# Nanobody changes against pantothenate kinase

The target is pantothenate kinase from *Donghicola mangrovi*, possibly a single domain.

Target sequence: MSQVASSIGGLYAFDLGNSRFAFGLCTHEDLSGGPNAIRQFVRLFDKITPKPLATIDSILALPVLNSVLMPLDDMPEARLIARVPVPAHFAAAPRFRMGGGGLGPYWLVEGIGIEAEFVEGPVTEAEVAATPDIVDYGIAEIRQLYEFRLTPQRLFELNARLDALDQMMDAL

Starting nanobody binder, numbered sequentially like the target: QVQLVETGGGLVQPGGSLRLSCTASGFIFRIIYETWYRQAPGKQRELVAVILAAGGKTNYTDSVRGRFTISRDNTKNMVYLQMNSLKPEDTAVYYCNVDSSDSWGQGTQVTVSS

Here is the predicted structure of the unmutated complex.
């Protein structure tokens, strides 16, 4: 009986369809759901290529588009292409914003899985908007991130507009 | 699509207690956190309490901290809100939610009046 191998340090190519590929680095794992519900926190780099090939150094030098939790073990569109030491600037405990939209109060969580803790003290709307969601992404959502170049900030603003529309419709 | 059912509301005097329950069912891929919200007449829905599914850490809005306790029974997929030292300003319809989903139940009315 084998243990599930860690995905931390795994560099993946994601098939976005139509000869479009993106790359991501798994920097953390959430093991709290058990062996059949492992989630990987992946830094998705801001570039689309026509082939699932690039040098490791060129990928790691790219800016991050977004960072999201995803079920890599259940994603046939994701292919491990290398294993690298996690760069130091990604090694710190990640932060996540709670929920979506523009409704306060805002809370942040630092850490992943059973290690997660609420961030103490006041947080600003700008800080929350710049922080990734604490929700899972599948391949369809990842494709949307790239199609619309959805940074954490752009997602926050989109969700706030949608919530505002919902509240207006409820008031009518 | 997740379905949420809130129960346990009622009429209670100031200083009293109530325990709300939330059952989540339907298609639930993985729950990361659960929340209680409340909405008083003429006001926006506001966050009351949150619990992380992993590790059970909790947080509360300031107006209820020390009086309300959120808890989770993982074996029954149930979330609770224990409400002590109730005040008239706690009067509202209470809703639970999972992962800030778009799915809402009917809520449960809590009325605190002397």
């Amino acid at each position: 009986m084998s243990q599930v191998a860690s995905s931390i340090g795994g560099l993946y190519a994601f098939d976005l369809g139509n000869s479009r590929f993106a790359f991501g680095l798994c920097t953390h794992e959430d093991l709290s759901g058990g062996p059949n519900a492992i989630r990987q926190f992946v830094r998705l780099f801001d570039k689309i290529t026509p082939k699932p090939l690039a040098t490791i150094d060129s990928i790691l030098a790219l800016p991050v588009l977004n960072s999201v939790l995803m079920p890599l073990d259940d994603m046939p569109e994701a292919r491990l292409i290398a294993r690298v030491p996690v760069p130091a600037h990604f090694a710190a405990a990640p932060r996540f914003r709670m929920g979506g939209g523009g409704l306060g109060p805002y809370w942040l969580v630092e850490g992943i899985g059973i290690e997660a803790e609420f961030v103490e003290g006041p947080v600003t709307e700008a800080e929350v908007a710049a922080t990734p969601d604490i929700v899972d992404y599948g391949i369809a959502e990842i494709r949307q991130l790239y199609e619309f170049r959805l940074t954490p900030q752009r997602l926050f603003e989109l969700n706030a507009r949608l919530d505002a529309l919902d509240q207006m419709m409820d008031a009518l | 699509q997740v379905q949420l059912v809130e129960t346990g509301g009622g009429l209670v005097q100031p200083g009293g207690s109530l325990r709300l329950s939330c059952t989540a069912s339907g298609f639930i891929f993985r729950i990361i956190y659960e929340t209680w919200y409340r909405q008083a007449p003429g006001k926006q829905r506001e966050l009351v309490a949150v619990i992380l599914a992993a590790g059970g850490k909790t947080n509360y809005t300031d107006s209820v901290r020390g009086r309300f306790t959120i808890s989770r029974d993982n074996t029954k997929n149930m979330v609770y809100l224990q409400m002590n030292s109730l005040k008239p300003e706690d009067t509202a319809v209470y809703y639970c939610n999972v992962d800030s989903s778009d799915s809402w139940g009917q809520g449960t009315q809590v009325t605190v009046s002397s």

All structures and outcomes here are computed predictions, untested by experiment.

## Histidine in place of Arg30, serine in place of Leu52

Binder Arg30, in CDR1, forms salt bridges with target Asp30 and Asp136. In CDR2, Leu52 rests against target Met98, Val109, Ala116 and Phe118.

After these changes, the binder is predicted to bind much more loosely. No reliable pose emerges. Losing either the positive charge or the hydrophobic side chain could be responsible.

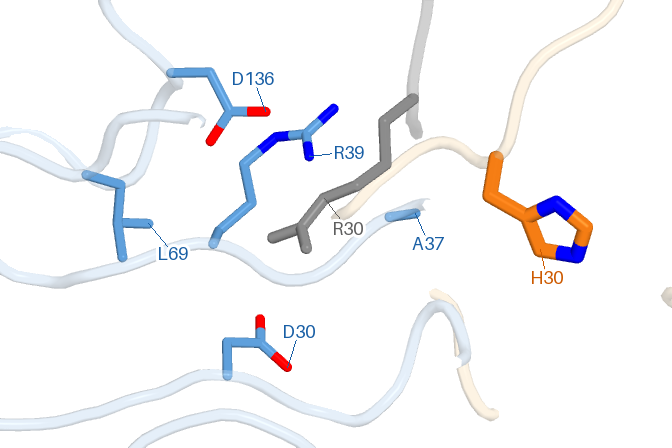
Histidine (orange) in place of Arg30 (gray), overlaid on the earlier pose near target Asp30, Arg39 and Asp136 (blue). Here and below, any dashes link polar atoms that lie close in one sampled model; the discussion ignores those that don't recur across predictions.

## Asparagine in place of Tyr33, serine in place of Lys57

Binder Tyr33, in CDR1, touches target Met98 and Ile134 and hydrogen-bonds to the Gly99 backbone. In CDR2, Lys57 pairs with target Glu117 and touches Phe118.

The prediction is severely impaired binding. The mutant cannot be placed confidently, but shorter polar residues plausibly give up both aromatic packing and a salt bridge.

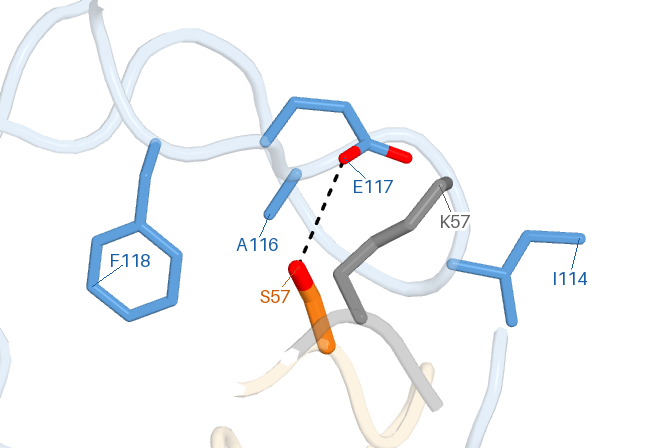
Serine in place of Lys57, with target Glu117 and Phe118.

## Valine in place of Leu52, tyrosine in place of Asn59

Binder Leu52 covers the hydrophobic patch around target Val109, while Asn59, also in CDR2, lies against target Trp107 and Phe118.

This mutant is expected to fall short of the working design, still the starting sequence. Each new residue reaches only target Phe118, and binder Arg30 loses its bridge to target Asp136. Valine may be too short, though tyrosine could share the blame.

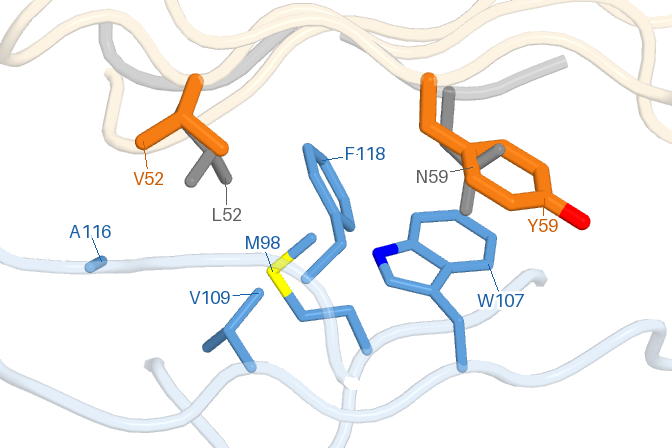
Valine in place of Leu52 and tyrosine in place of Asn59, with target Trp107, Val109 and Phe118.

## Aspartate in place of Tyr33, arginine in place of Leu52

Binder Tyr33 and Leu52 both meet nonpolar side chains, sharing target Met98.

Relative to the working design, this mutant is predicted to bind far worse. It has no dependable pose, perhaps because burying charges against a hydrophobic surface is costly.

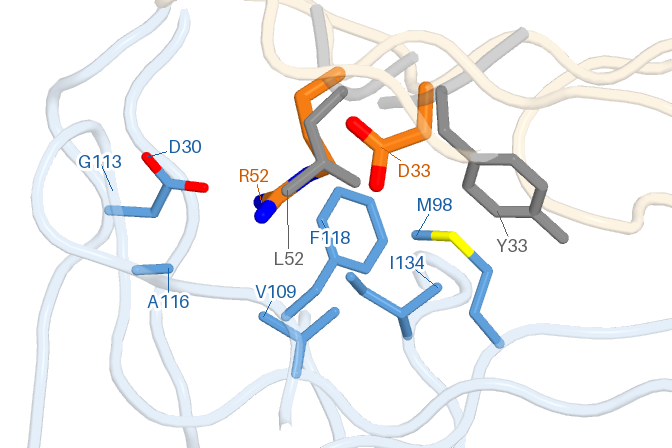
Aspartate in place of Tyr33 and arginine in place of Leu52, with target Met98, Phe118 and Ile134.

## Arginine in place of Ile32, lysine in place of Asp102

Binder Ile32, in CDR1, touches target Ile134 and Val135. Asp102, in CDR3, has no lasting contact.

Predicted affinity increases, and this mutant becomes the working design. Arg32 still touches target Ile134 and bridges to Asp30 and Asp136, despite the target's nearby Arg39. Binder Arg30 gives up its own Asp136 bridge. Lys102 pairs with target Asp163. Both new charges appear to suit acidic surroundings, but their contributions cannot be separated.

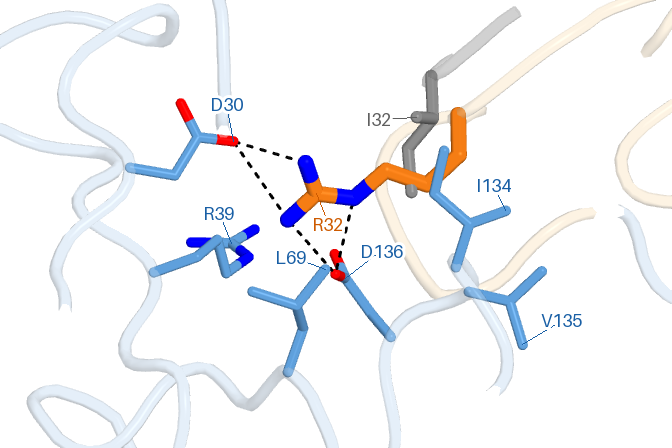
Arginine in place of Ile32, with target Asp30, Arg39, Ile134 and Asp136.

## Asparagine in place of Arg30, isoleucine in place of Arg32, glycine in place of Leu52

Both binder arginines pair with target Asp30, and Arg32 also reaches target Asp136. Leu52 touches target Met98, Val109 and Phe118.

After these changes, binding is expected to be far weaker. No trustworthy pose results, plausibly because the CDR1 salt bridges and the leucine packing are removed together.

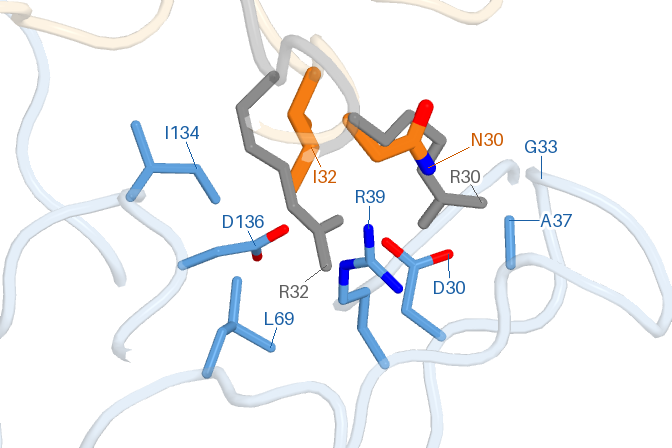
Asparagine in place of Arg30 and isoleucine in place of Arg32, with target Asp30 and Asp136.

## Lysine in place of Arg30, methionine in place of Tyr33, lysine in place of Gly55

Binder Arg30 pairs with target Asp30, and Tyr33 engages target Met98, Gly99 and Ile134. Gly55, in CDR2, grazes target Ile114.

The model indicates greatly impaired binding. Lys30 touches target Gly33 without a salt bridge, Met33 keeps the nonpolar contacts without the hydrogen bond, and Lys55 lies against target Ile114. Charge and hydrophobicity alone may not replace arginine's reach and tyrosine's hydrogen bonding.

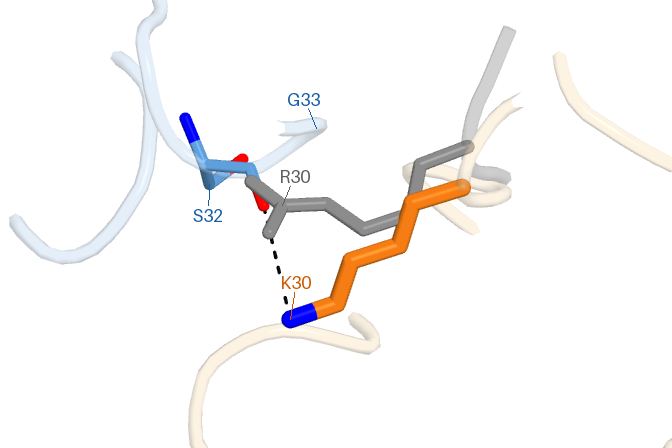
Lysine in place of Arg30, with the old binder overlaid on the new pose near target Ser32 and Gly33.

## Threonine in place of Ala54, phenylalanine in place of Lys57, asparagine in place of Ser100

In CDR2, Ala54 touches target Gly113 and Lys57 pairs with target Glu117. In CDR3, Ser100 hydrogen-bonds to the target's Gly99 backbone.

The mutant is expected to bind less well than the working design. Thr54 adds contact with target Ile114, but Phe57 packs without a salt bridge and Asn100 only brushes target Gly99 and Gly100. The lost polar interactions may outweigh the added packing.

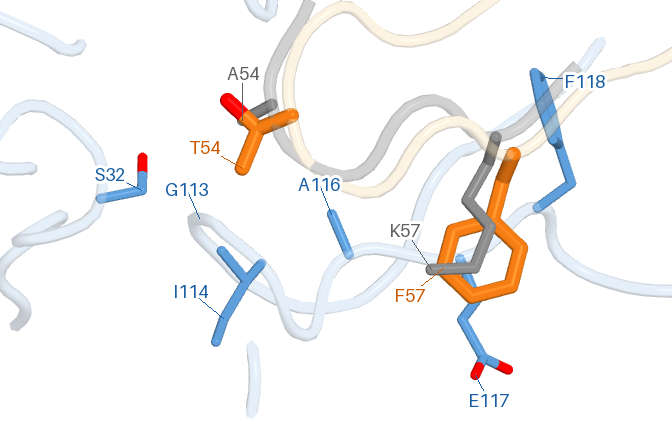
Threonine in place of Ala54 and phenylalanine in place of Lys57, with target Gly113, Ile114 and Glu117.

## Asparagine in place of Gly55

Binder Gly55 makes only glancing contact with target Ile114.

This mutant is predicted to bind better than the working design, and the change is kept. Asn55 settles against target Ile114 and hydrogen-bonds to the backbone there and at Ala116. Its amide likely helps by engaging backbone groups that glycine cannot reach. Elsewhere, binder Arg30 gains a hydrogen bond to the target's Ala37 backbone.

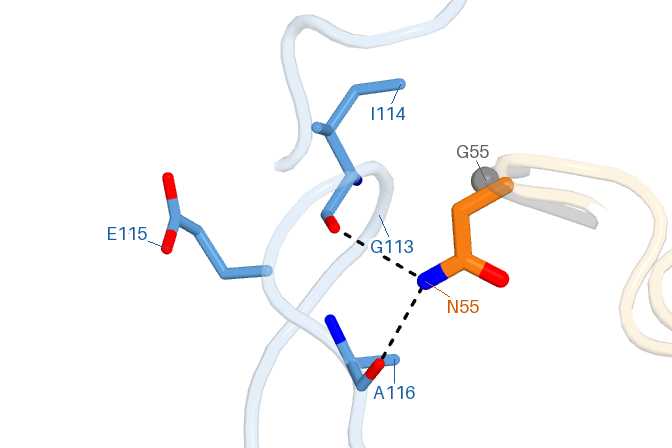
Asparagine in place of Gly55, with target Ile114 and Ala116.

## Serine in place of Ile28, glycine in place of Thr58, valine in place of Ser101

Binder Ile28 (CDR1) and Ser101 (CDR3) have no persistent contacts, and Thr58 (CDR2) skims target Phe118.

Computed affinity rises, and all three changes enter the working design. The new residues add no contacts themselves. Framework Tyr37 takes over from binder Leu47 in hydrogen-bonding to the target's Gly104 backbone, Lys102 gains contact with target Leu162, and Leu52 loses target Met98. The benefit may be indirect, and the contacts do not identify which change supplies it.

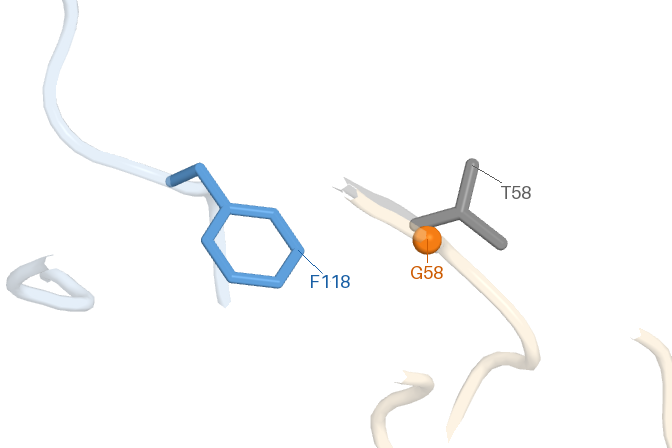
Glycine in place of Thr58, with target Phe118.

## Aspartate in place of Gly58, glutamate in place of Asp99

Binder Gly58 scarcely meets target Phe118, while Asp99, in CDR3, leans on target Val135.

After these changes, the binder is expected to bind more loosely. Both positions keep their contacts, so there is no clear local explanation. The Tyr37 hydrogen bond to target Gly104 and the Lys102 contact with target Leu162 disappear, suggesting subtly altered seating.

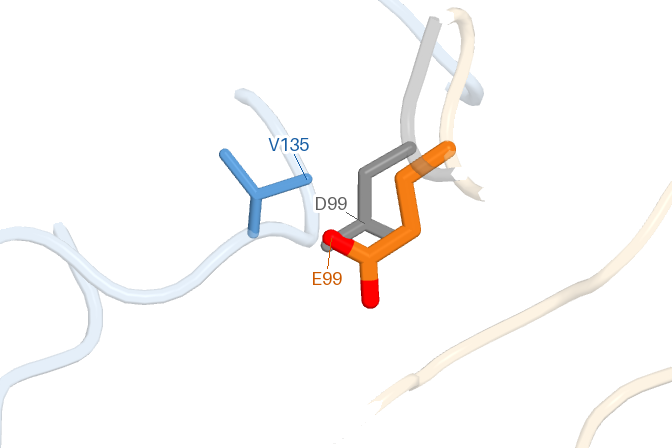
Glutamate in place of Asp99, with target Val135.

## Leucine in place of Tyr33, asparagine in place of Lys57

Binder Tyr33 combines nonpolar packing with a hydrogen bond to target Gly99, and Lys57 bridges to target Glu117.

Modelled binding is impaired. Leu33 still touches target Met98 and Ile134 but loses the hydrogen bond. Asn57 trades the salt bridge for hydrogen bonds to target Glu117 and the Ala116 backbone, which may not make up for the losses.

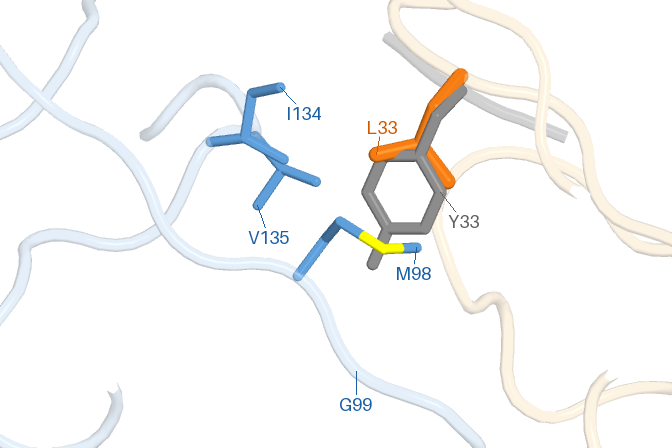
Leucine in place of Tyr33, with target Met98, Gly99 and Ile134.

## Lysine in place of Leu52, serine in place of Gly58

Binder Leu52 sits against target Val109, Ala116 and Phe118, the last of which Gly58 only grazes.

The mutant is expected to fall far short of the working design. Its pose is uncertain, but a charge on the hydrophobic patch seems the likelier cause.

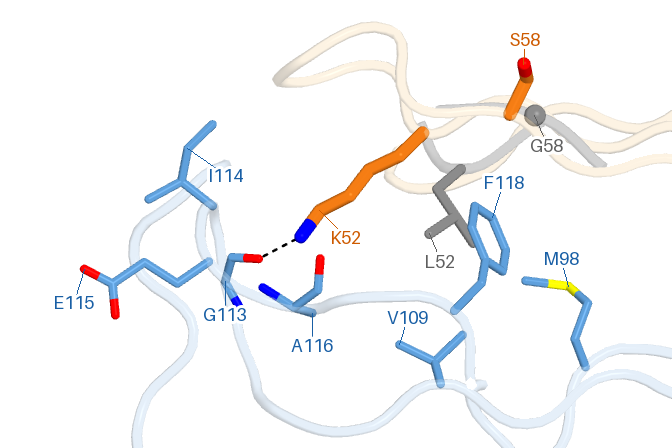
Lysine in place of Leu52 and serine in place of Gly58, with target Val109, Ala116 and Phe118.

## Lysine in place of Arg30, alanine in place of Leu52, leucine in place of Gly58

Binder Arg30 bridges to target Asp30 and hydrogen-bonds to Ser32 and the Ala37 backbone. Binder Leu52 covers the hydrophobic patch, with Gly58 at its edge.

Relative to the working design, computed binding is much worse. The pose shifts: Lys30 touches only target Gly33, Ala52 has no stable contact, and Leu58 remains peripheral. Binder Tyr33 and Tyr37 lose their hydrogen bonds to the target backbone. Weakening two anchors may let the binder slide.

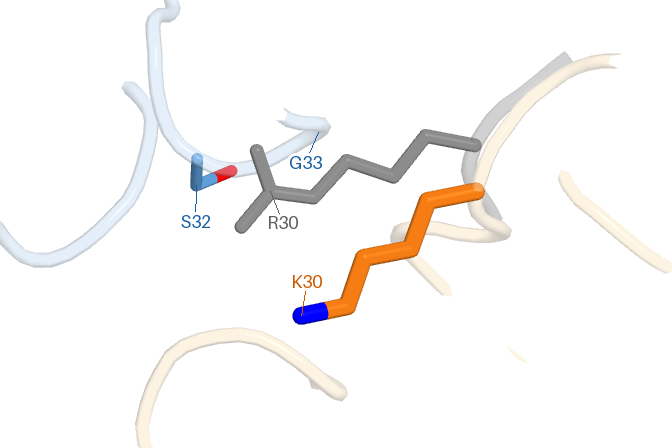
Lysine in place of Arg30, with the old binder superimposed on the new pose beside target Ser32 and Gly33.

## Histidine in place of Asn59

Binder Asn59 rests against target Trp107 and Phe118.

Predicted affinity decreases. His59 touches the same pair, but binder Tyr37, Lys102 and Trp104 lose contacts with target Gly104, Leu162 and Leu103, respectively. A bulkier ring may nudge the binder aside, which would also fit the earlier mutant containing Tyr59.

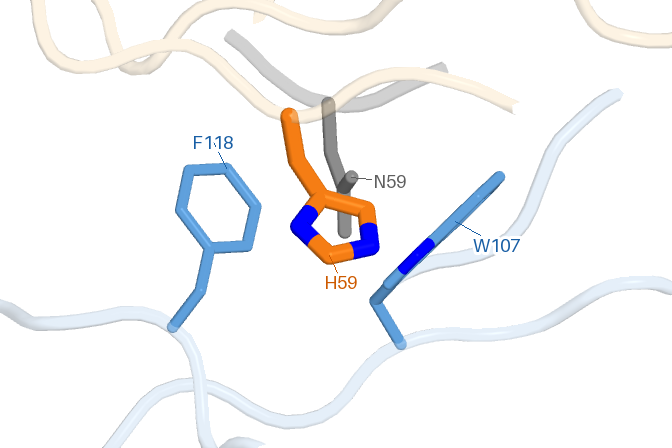
Histidine in place of Asn59, with target Trp107 and Phe118.

## The final design and what the target wants

The best design carries Ser28, Arg32, Asn55, Gly58, Val101 and Lys102. It is predicted to bind far better than the start, with a confidently modelled interface.

Final sequence: QVQLVETGGGLVQPGGSLRLSCTASGFSFRIRYETWYRQAPGKQRELVAVILAANGKGNYTDSVRGRFTISRDNTKNMVYLQMNSLKPEDTAVYYCNVDSVKSWGQGTQVTVSS

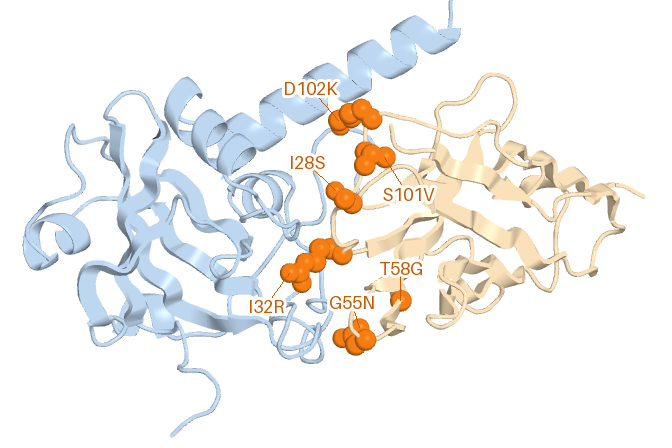
The final complex, with the target pale blue, the binder pale orange and side chains that differ from the start as orange spheres.

The predictions favor a hydrophobic center, with binder Leu52 against target Val109, Ala116 and Phe118, and binder Leu47 and Val50 on target Trp107. Binder Tyr33 and Tyr37 combine packing with hydrogen bonds to the target backbone. Single changes support a compact amide at binder positions 55 and 59.

Around this center, the predictions favor positive side chains facing target carboxylates: Arg30 and Arg32 at the Asp30 and Asp136 site, Lys57 at Glu117, Lys102 at Asp163, and framework Arg45 at Asp170.

They disfavor shrinking or charging binder position 52, replacing Tyr33, neutralizing Lys57, and exchanging Arg30 even for lysine, although each of these appears only alongside other changes. A ring at binder position 59 also seems best avoided.